Mutating a minibinder against a helix-turn-helix transcriptional regulator

The target was a helix-turn-helix transcriptional regulator from Eubacteriales, or possibly one domain of it.

Target sequence: MDELQPFITLEKTVHIFRLLAENMNYFPDYDKDTEDTLALTTMIGYVQKNYPHKIMLKDISSSGNCCKTKCTSLFQKYLNTSPMVYLNRYRLEKSVFLLQNTTMSVTEIAYTCGFSNSSYFCELFHKYYNTTPGKFRSSNR

Starting minibinder sequence: SGINKLIAKIVVKVKRFEIDPKEILEEAAEKGEENIDDLEAVFERRLAARKGRPLTEEEKKDYREMIRLLFEFLEEIEKKEAAV

Predicted structure:
Amino acid sequence: MDELQPFITLEKTVHIFRLLAENMNYFPDYDKDTEDTLALTTMIGYVQKNYPHKIMLKDISSSGNCCKTKCTSLFQKYLNTSPMVYLNRYRLEKSVFLLQNTTMSVTEIAYTCGFSNSSYFCELFHKYYNTTPGKFRSSNR
Amino acid sequence: SGINKLIAKIVVKVKRFEIDPKEILEEAAEKGEENIDDLEAVFERRLAARKGRPLTEEEKKDYREMIRLLFEFLEEIEKKEAAV
Repeated sequence: MDELQPFITLEKTVHIFRLLAENMNYFPDYDKDTEDTLALTTMIGYVQKNYPHKIMLKDISSSGNCCKTKCTSLFQKYLNTSPMVYLNRYRLEKSVFLLQNTTMSVTEIAYTCGFSNSSYFCELFHKYYNTTPGKFRSSNR
Repeated sequence: SGINKLIAKIVVKVKRFEIDPKEILEEAAEKGEENIDDLEAVFERRLAARKGRPLTEEEKKDYREMIRLLFEFLEEIEKKEAAV
């Protein structure tokens, strides 16, 4: 096995991540697929930054400078999900940190993560974790 | 171009996973990572901890595709440098 390949790969991977995180314009030969994925990454970033607040589909699509139909098609094409489902799954992941690292109530966590009511939060949590938020937290005591 | 399409796919995956390359490389260096499986193990461990559960097979397939794309990108860069 080539023992030097992992070191070279890791160093180049950091360089790639830096370029990708800083500026996609580093590679000037953009085509339509590149424009579409750039718009999508902008919309993903919008969700990741604003998830605790009320977000409508039009807010996500506007962040990517595209209409709602285009926004939905891009999320489906590249992430196999809808923008609003992506948002709520992202909120759910953020709730796990709060469940594990704070004494906040389940209701308080739901609202802090941007859910409009705790019943829906609990239902969604059960769908993806096969348990309740309360049981999830207490299983680590 | 083909390389720009590859970059765009990588950026979507990186953004989705909220990857911090500095942290990944620091952990890999600390553990003496010598192959791609070790990098995959670091990614899997960090993603599972963030989610609070083991990754599903679909999630494993997804992050492994990202790593595969990164290696494909590195190969394309090396081809361009060799073609000077």

All structures and changes in binding described here came from computation, not from experiment.

The first mutant changed valine 14 to tryptophan in the binder's first helix, and it was expected to reduce affinity. Val14 had only grazed the target's Phe17, and with tryptophan there the binder could not be placed on the target with confidence. A light contact does not always mean spare room, and the large indole ring may not have fitted. The starting design remained the baseline.

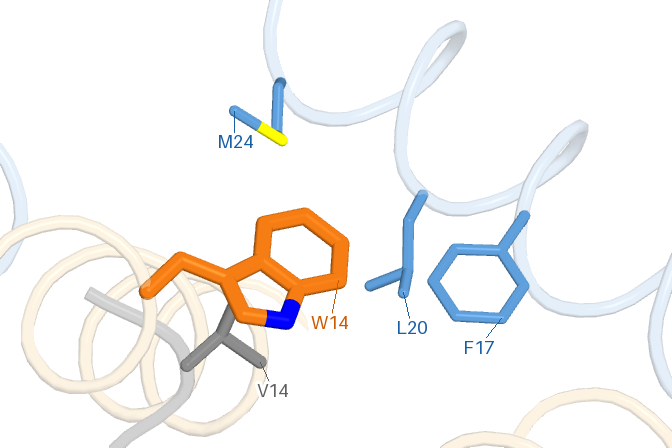
Valine 14 to tryptophan near the target's Phe17, Leu20 and Met24, with the old side chain in gray, the new one in orange and target residues in blue. The close-ups each come from a single predicted structure, whose polar contacts are dashed; only those that persist from model to model count as bonds in the text.

Mutating lysine 13 to tyrosine, in the same helix, had a positive predicted effect. Neither side chain held a consistent contact with the target, and the binder's Val11 lost its packing against the target's Met24, so the contacts did not explain the gain. The mutant became the baseline, and Tyr13 was carried forward.

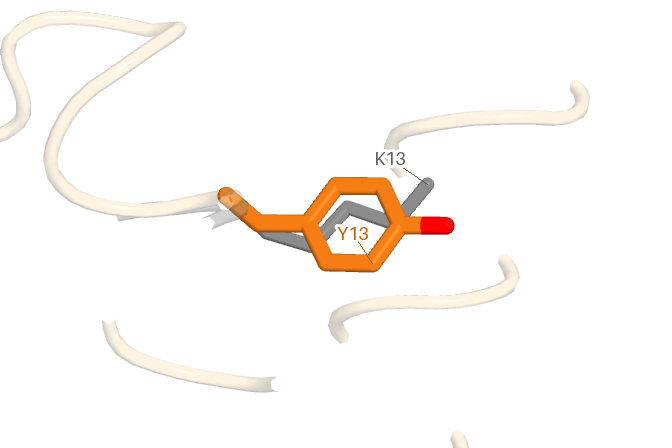
Lysine 13 to tyrosine, with no target residue near enough to be drawn.

Alanine 8 to aspartate, also in the first helix, ranked worse than the new baseline. Ala8 had rested against the target's Thr34, whereas the mutant had no reliable binding pose. Aspartate is larger and costly to shield from water, and its charge may have been unwelcome near the target's Asp33. Alanine was kept.

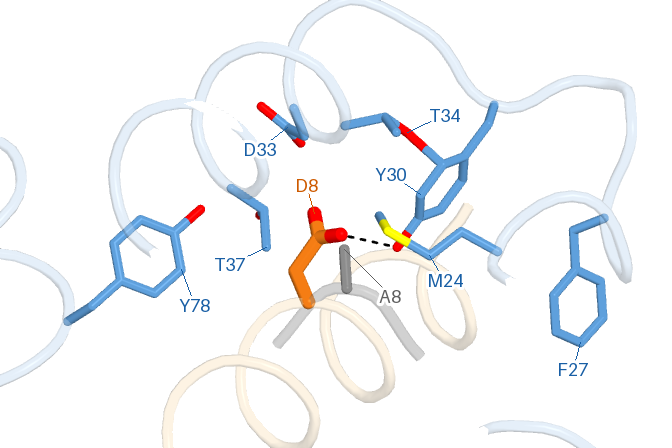
Alanine 8 to aspartate, with target residues including Asp33, Thr34 and Thr37.

In the loop after the first helix, glutamate 18 to aspartate was expected to hurt binding. Glu18 had packed against the target's Gln48 and Tyr90, hydrogen bonded to Tyr90 and formed a salt bridge with the target's Lys94. With aspartate, the modelled complex became uncertain. The two side chains carry the same charge but differ by one methylene group, which suggested that reach mattered here. The mutation was dropped.

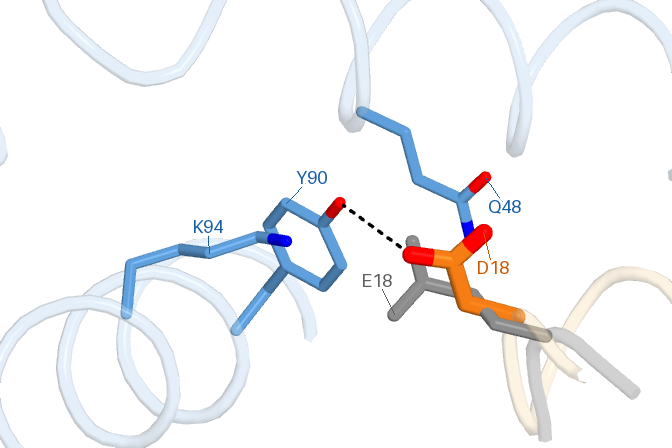
Glutamate 18 to aspartate beside the target's Gln48, Tyr90 and Lys94.

A mutant with lysine 22 changed to glutamate, in the second helix, outperformed the baseline in silico. Lys22 had no lasting partner on the target, but Glu22 formed a salt bridge with the target's Arg18. Reversing the charge probably turned a nearby positive group into a source of attraction. Elsewhere, the binder's Val11 regained the target's Met24, and the binder's Arg53 no longer sat close to the like-charged Arg89 of the target. Glu22 joined Tyr13 in the baseline.

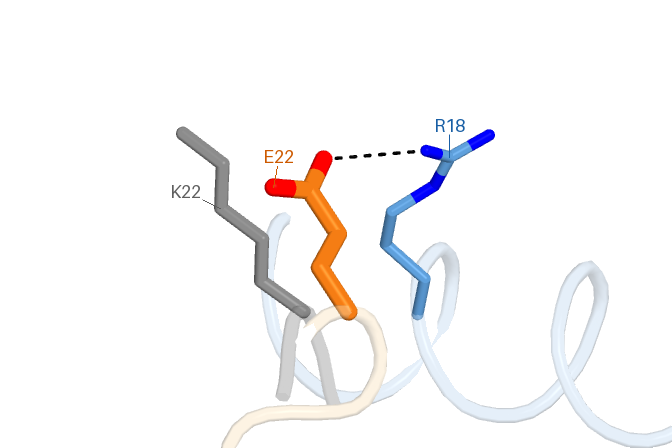
Lysine 22 to glutamate next to the target's Arg18.

Valine 14 to threonine in the first helix, combined with glutamate 34 to alanine in a loop, had a strongly negative predicted effect. In this baseline Val14 packed against the target's Phe17 and Glu34 just brushed the target's Leu10, but the mutant yielded no dependable complex. Threonine has roughly the shape of valine, with a hydroxyl that may suit a nonpolar contact poorly. Neither mutation was tested alone, so the blame could not be assigned, and both were discarded.

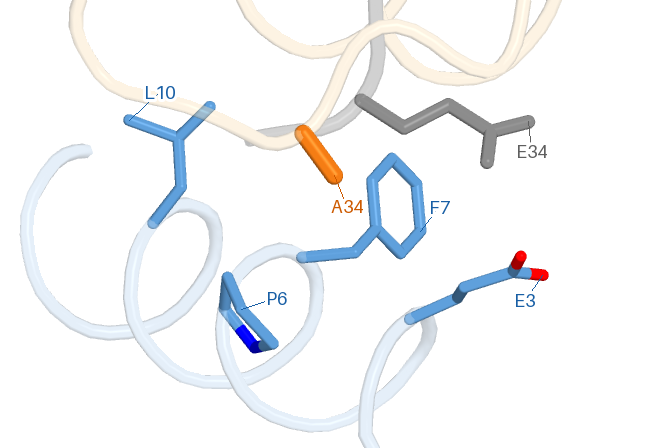
Glutamate 34 to alanine near the target's Glu3, Pro6, Phe7 and Leu10.

Leucine 25 to phenylalanine, in the second helix, underperformed in silico. Both side chains packed against the target's Val14, so the ring found no new partner, while the binder's Val11 lost contact with the target's Phe27. The stiffer, bulkier side chain may have disturbed the way the neighboring helix sat. Leucine stayed.

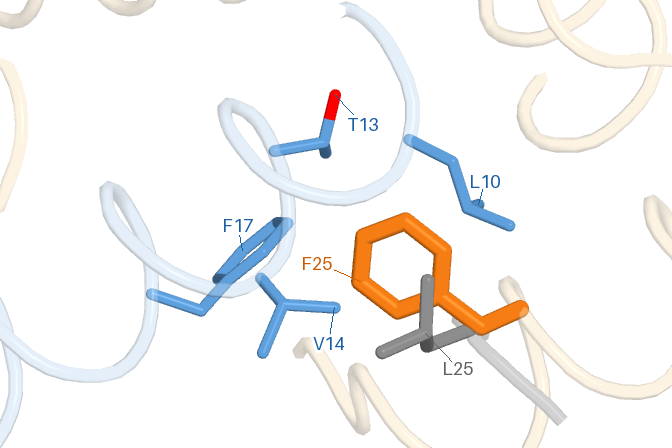
Leucine 25 to phenylalanine among the target's Leu10, Thr13, Val14 and Phe17.

Changing alanine 8 to asparagine in the first helix ranked about the same as the baseline. Where alanine had simply touched the target's Thr34, asparagine packed against and hydrogen bonded to both Thr34 and Thr37. The binder's Val12 gained the target's Tyr78 but lost its Thr41, and the binder's Val11 lost the target's Phe27. New hydrogen bonds partly just replace bonds to water, and here the altered packing may have offset any remaining benefit. The baseline was unchanged.

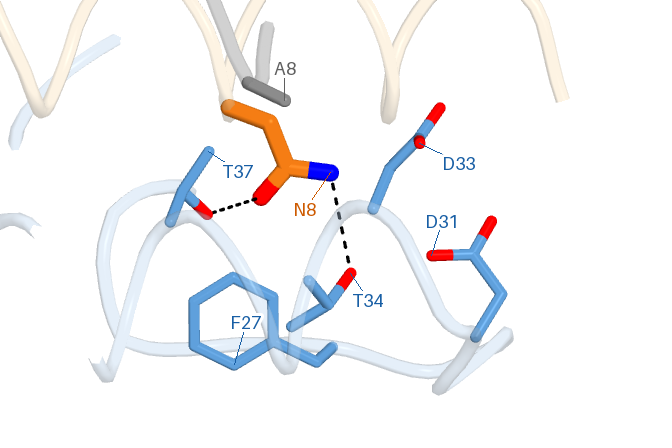
Alanine 8 to asparagine, with target residues including Asp33, Thr34 and Thr37.

Isoleucine 19 to threonine, in the loop after the first helix, was expected to lower affinity. Ile19 had packed against the target's Phe17, but the smaller, more polar threonine kept no regular contact. The binder's Asn4 gained a hydrogen bond to the target's Asp29, and its Val11 lost the target's Phe27. The likeliest cost was the loss of hydrophobic cover on Phe17, and isoleucine was retained.

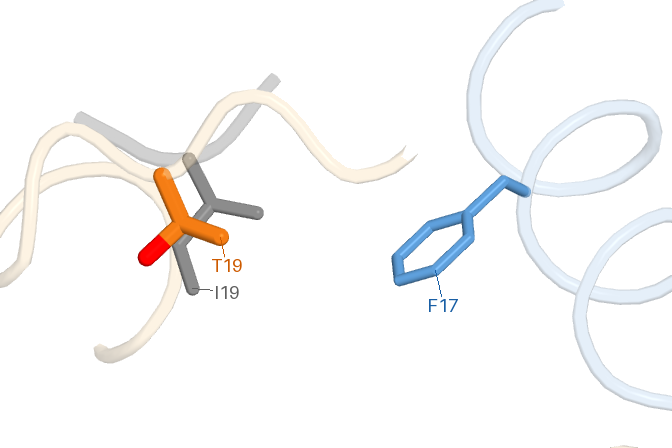
Isoleucine 19 to threonine beside the target's Phe17.

Next door, glutamate 18 to tyrosine ranked far worse than the baseline. Glu18 had still been packing against the target's Gln48 and Tyr90 and hydrogen bonding to Tyr90, whereas the tyrosine mutant had no trustworthy pose. Together with the aspartate result, this suggested a site suited to the length and carboxylate of glutamate, which neither a shorter acid nor a large ring could match. Glu18 stayed.

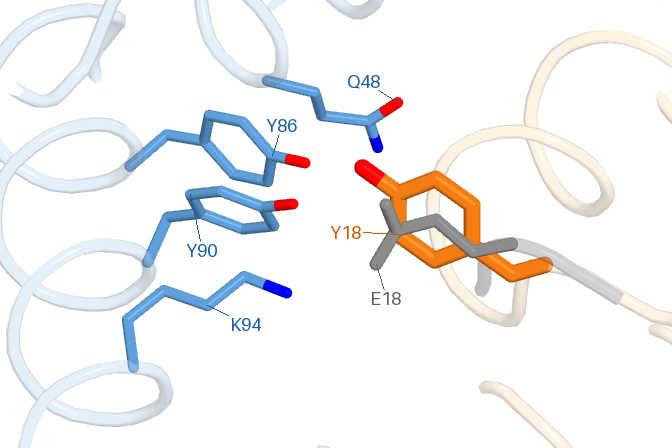
Glutamate 18 to tyrosine, laid onto the baseline's pose, with the target's Gln48, Tyr86, Tyr90 and Lys94.

Isoleucine 19 to arginine in that loop, paired with glutamate 59 to methionine in the fourth helix, was expected to hurt binding badly. Ile19 had lain against the target's Phe17, while Glu59 had no stable target contact, and the mutant's placement was uncertain. A charged group in place of isoleucine could have spoiled the same nonpolar contact that threonine lost, although the methionine may also have contributed. Neither was kept.

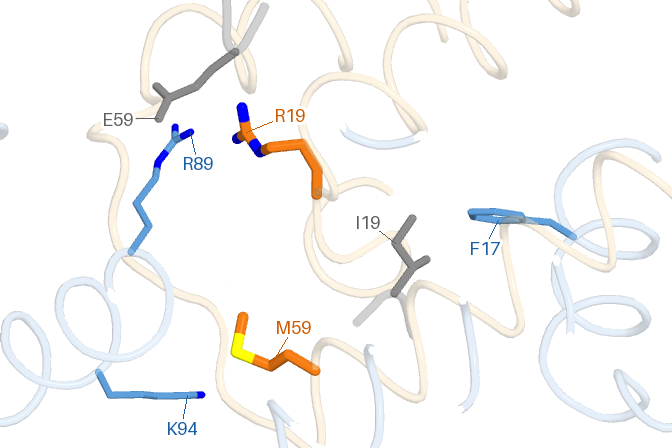
Isoleucine 19 to arginine and glutamate 59 to methionine, laid onto the baseline's pose, with the target's Phe17, Arg89 and Lys94.

The mutant carrying lysine 15 to isoleucine in the first helix and glutamate 34 to valine in a loop underperformed by a wide margin in silico. Lys15 had packed against the target's Thr41 and Ile44, with a backbone hydrogen bond to its Gln48, and Glu34 had lightly touched the target's Leu10. No convincing complex emerged for the mutant. Lysine's long, flexible chain can supply nonpolar packing that a short, branched isoleucine may not reproduce. However, both mutants that replaced Glu34 fared very poorly, so that position could also have been responsible. The baseline stood.

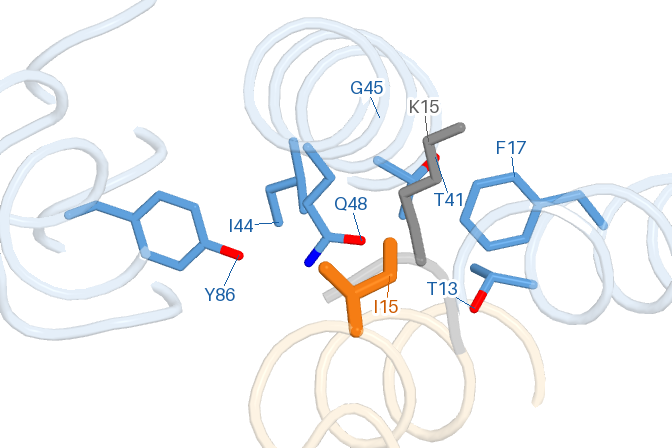
Lysine 15 to isoleucine, with target residues including Thr41, Ile44 and Gln48.

For isoleucine 10 to proline in the first helix, together with glutamate 59 to asparagine in the fourth, the predicted effect was severely negative. Ile10 had packed against the target's Leu20, Glu59 still lacked a firm partner, and the mutant could not be confidently positioned. Proline has no backbone amide hydrogen and tends to break helices, making it the natural suspect, but the two mutations were not separated. Both were set aside.

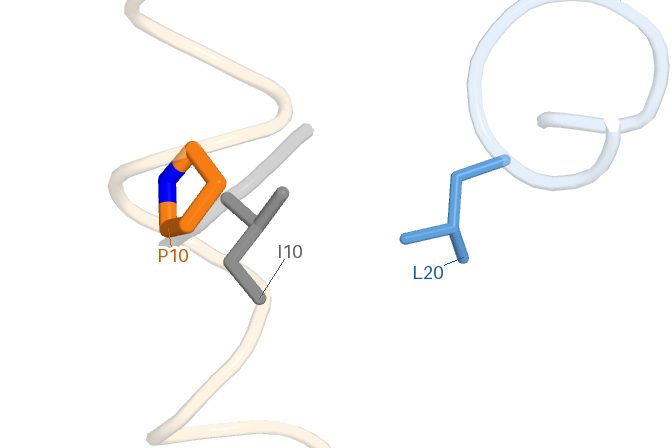
Isoleucine 10 to proline, laid onto the baseline's pose, near the target's Leu20.

Lysine 5 to arginine and arginine 16 to phenylalanine, both in the first helix, were together expected to enhance affinity greatly. Lys5 had formed a salt bridge with the target's Asp33, and Arg5 paired with its Asp31 instead. Arg16 had packed only against the target's Leu79, whereas Phe16 also reached its Ile44 and Tyr86. An aromatic ring plausibly suited this hydrophobic patch better than a charged group did, though neither mutation was tested alone.

The binder's Tyr13 now engaged as well, packing against the target's Leu79 and hydrogen bonding to the backbone of its Tyr78. The gain came even though the binder's Val11 and Val12 lost the target's Phe27 and Thr41, respectively, and the binder's Glu18 sat near the like-charged Glu93 of the target. Arg5 and Phe16 both entered the baseline.

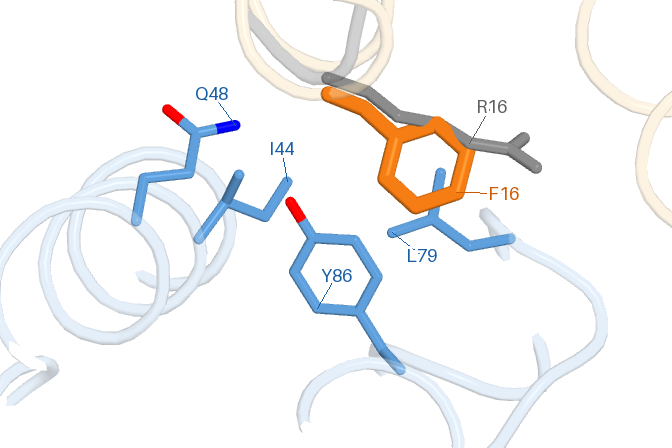
Arginine 16 to phenylalanine among the target's Ile44, Gln48, Leu79 and Tyr86.

Aspartate 62 to glutamate, in the fourth helix, was expected to reduce affinity sharply. Asp62 had packed against the target's Leu79 and hydrogen bonded to its Asn80, but the longer Glu62 traded these for a salt bridge with the target's Arg89. The binder's Lys51 lost its backbone hydrogen bond to the target's Tyr129, and the binder's Arg53 and Glu58 lost the target's Tyr128 and Asn80, respectively. New contacts, including hydrogen bonds to the target's Gln100 and Tyr129, apparently did not compensate. The shorter acid seemed to hold this region in a better arrangement, and it was kept.

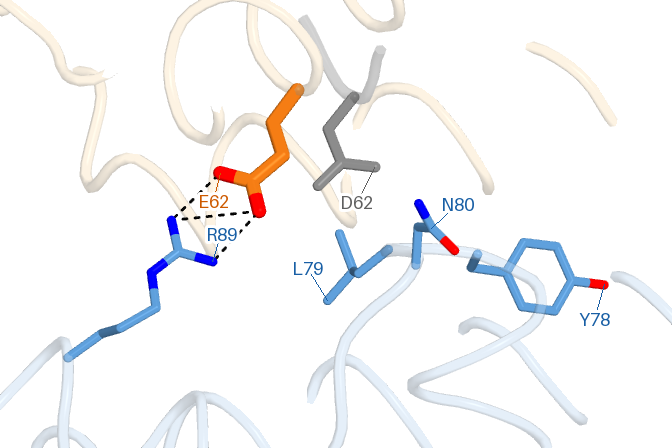
Aspartate 62 to glutamate with the target's Tyr78, Leu79, Asn80 and Arg89.

Alanine 8 to asparagine was tried again, now in a first helix containing Arg5 and Phe16, and it ranked far worse. Ala8 had only skimmed the target's Thr34, Thr37 and Thr41. Asn8 hydrogen bonded to the target's Asp33 and Thr34 and packed against Thr34 and Thr37, but the binder shifted on the target. Although its Val12 gained packing and its Arg53 a hydrogen bond, its Arg5, Lys51 and Arg53 lost their contacts with the target's Asp31, Tyr129 and Tyr128, respectively. The same mutation had been neutral earlier, so the newer pose probably had less tolerance for a larger side chain here. Alanine remained.

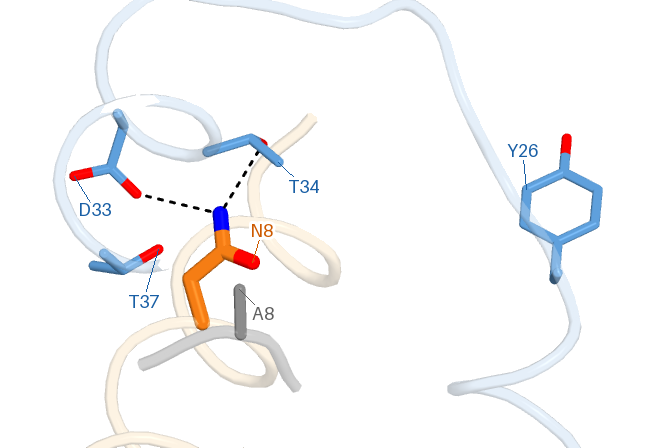
Alanine 8 to asparagine near the target's Tyr26, Asp33, Thr34 and Thr37.

The best design overall carried lysine 5 to arginine, lysine 13 to tyrosine, arginine 16 to phenylalanine and lysine 22 to glutamate. It ranked far better than the starting design, and its interface was predicted with confidence.

Final sequence: SGINRLIAKIVVYVKFFEIDPEEILEEAAEKGEENIDDLEAVFERRLAARKGRPLTEEEKKDYREMIRLLFEFLEEIEKKEAAV

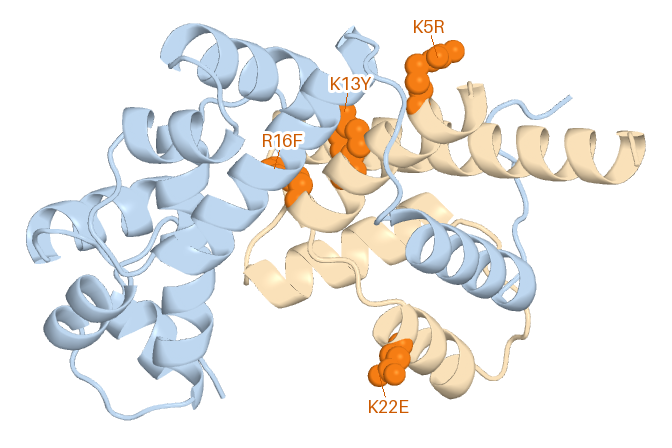
The final complex, with the target in pale blue, the binder in pale orange and the side chains that differ from the start as orange spheres.

Against this target, the predictions favored a hydrophobic interface built on the binder's first helix. The binder's Ile7 and Ile10 covered the target's Leu20, Val11 met its Met24, and Val12 lay against its Thr37 and Leu40. The best design placed aromatic rings at binder positions 13 and 16, over the target's Ile44, Tyr78, Leu79 and Tyr86. The binder's Ile19, Pro21 and Phe43 gathered around the target's Phe17, its Leu25 met the target's Val14, and its Phe73, Leu74 and Ile77 covered the target's Ile16 and Leu19.

For polar contacts, the predictions favored side chains of the right length: glutamate at binder position 18 for the target's Gln48 and Tyr90, and aspartate at 62 for the target's Leu79 and Asn80. Complementary charges accompanied these, with the binder's Arg5 facing the target's Asp31, Arg50 and Lys51 facing its Glu93, Glu59 its Arg89 and Glu78 its Lys12. Glutamate was also preferred to lysine at binder position 22, although its salt bridge to the target's Arg18 was not among the final contacts.

The predictions favored leaving alanine at binder position 8, and avoiding larger rings at 14 and 25 and polar residues at 19. They argued less directly against proline in the first helix and against replacing Lys15, Glu34 or Glu59, since those changes were only tested in pairs. New hydrogen bonds and salt bridges were not enough to improve the ranking when they came at the cost of an existing fit.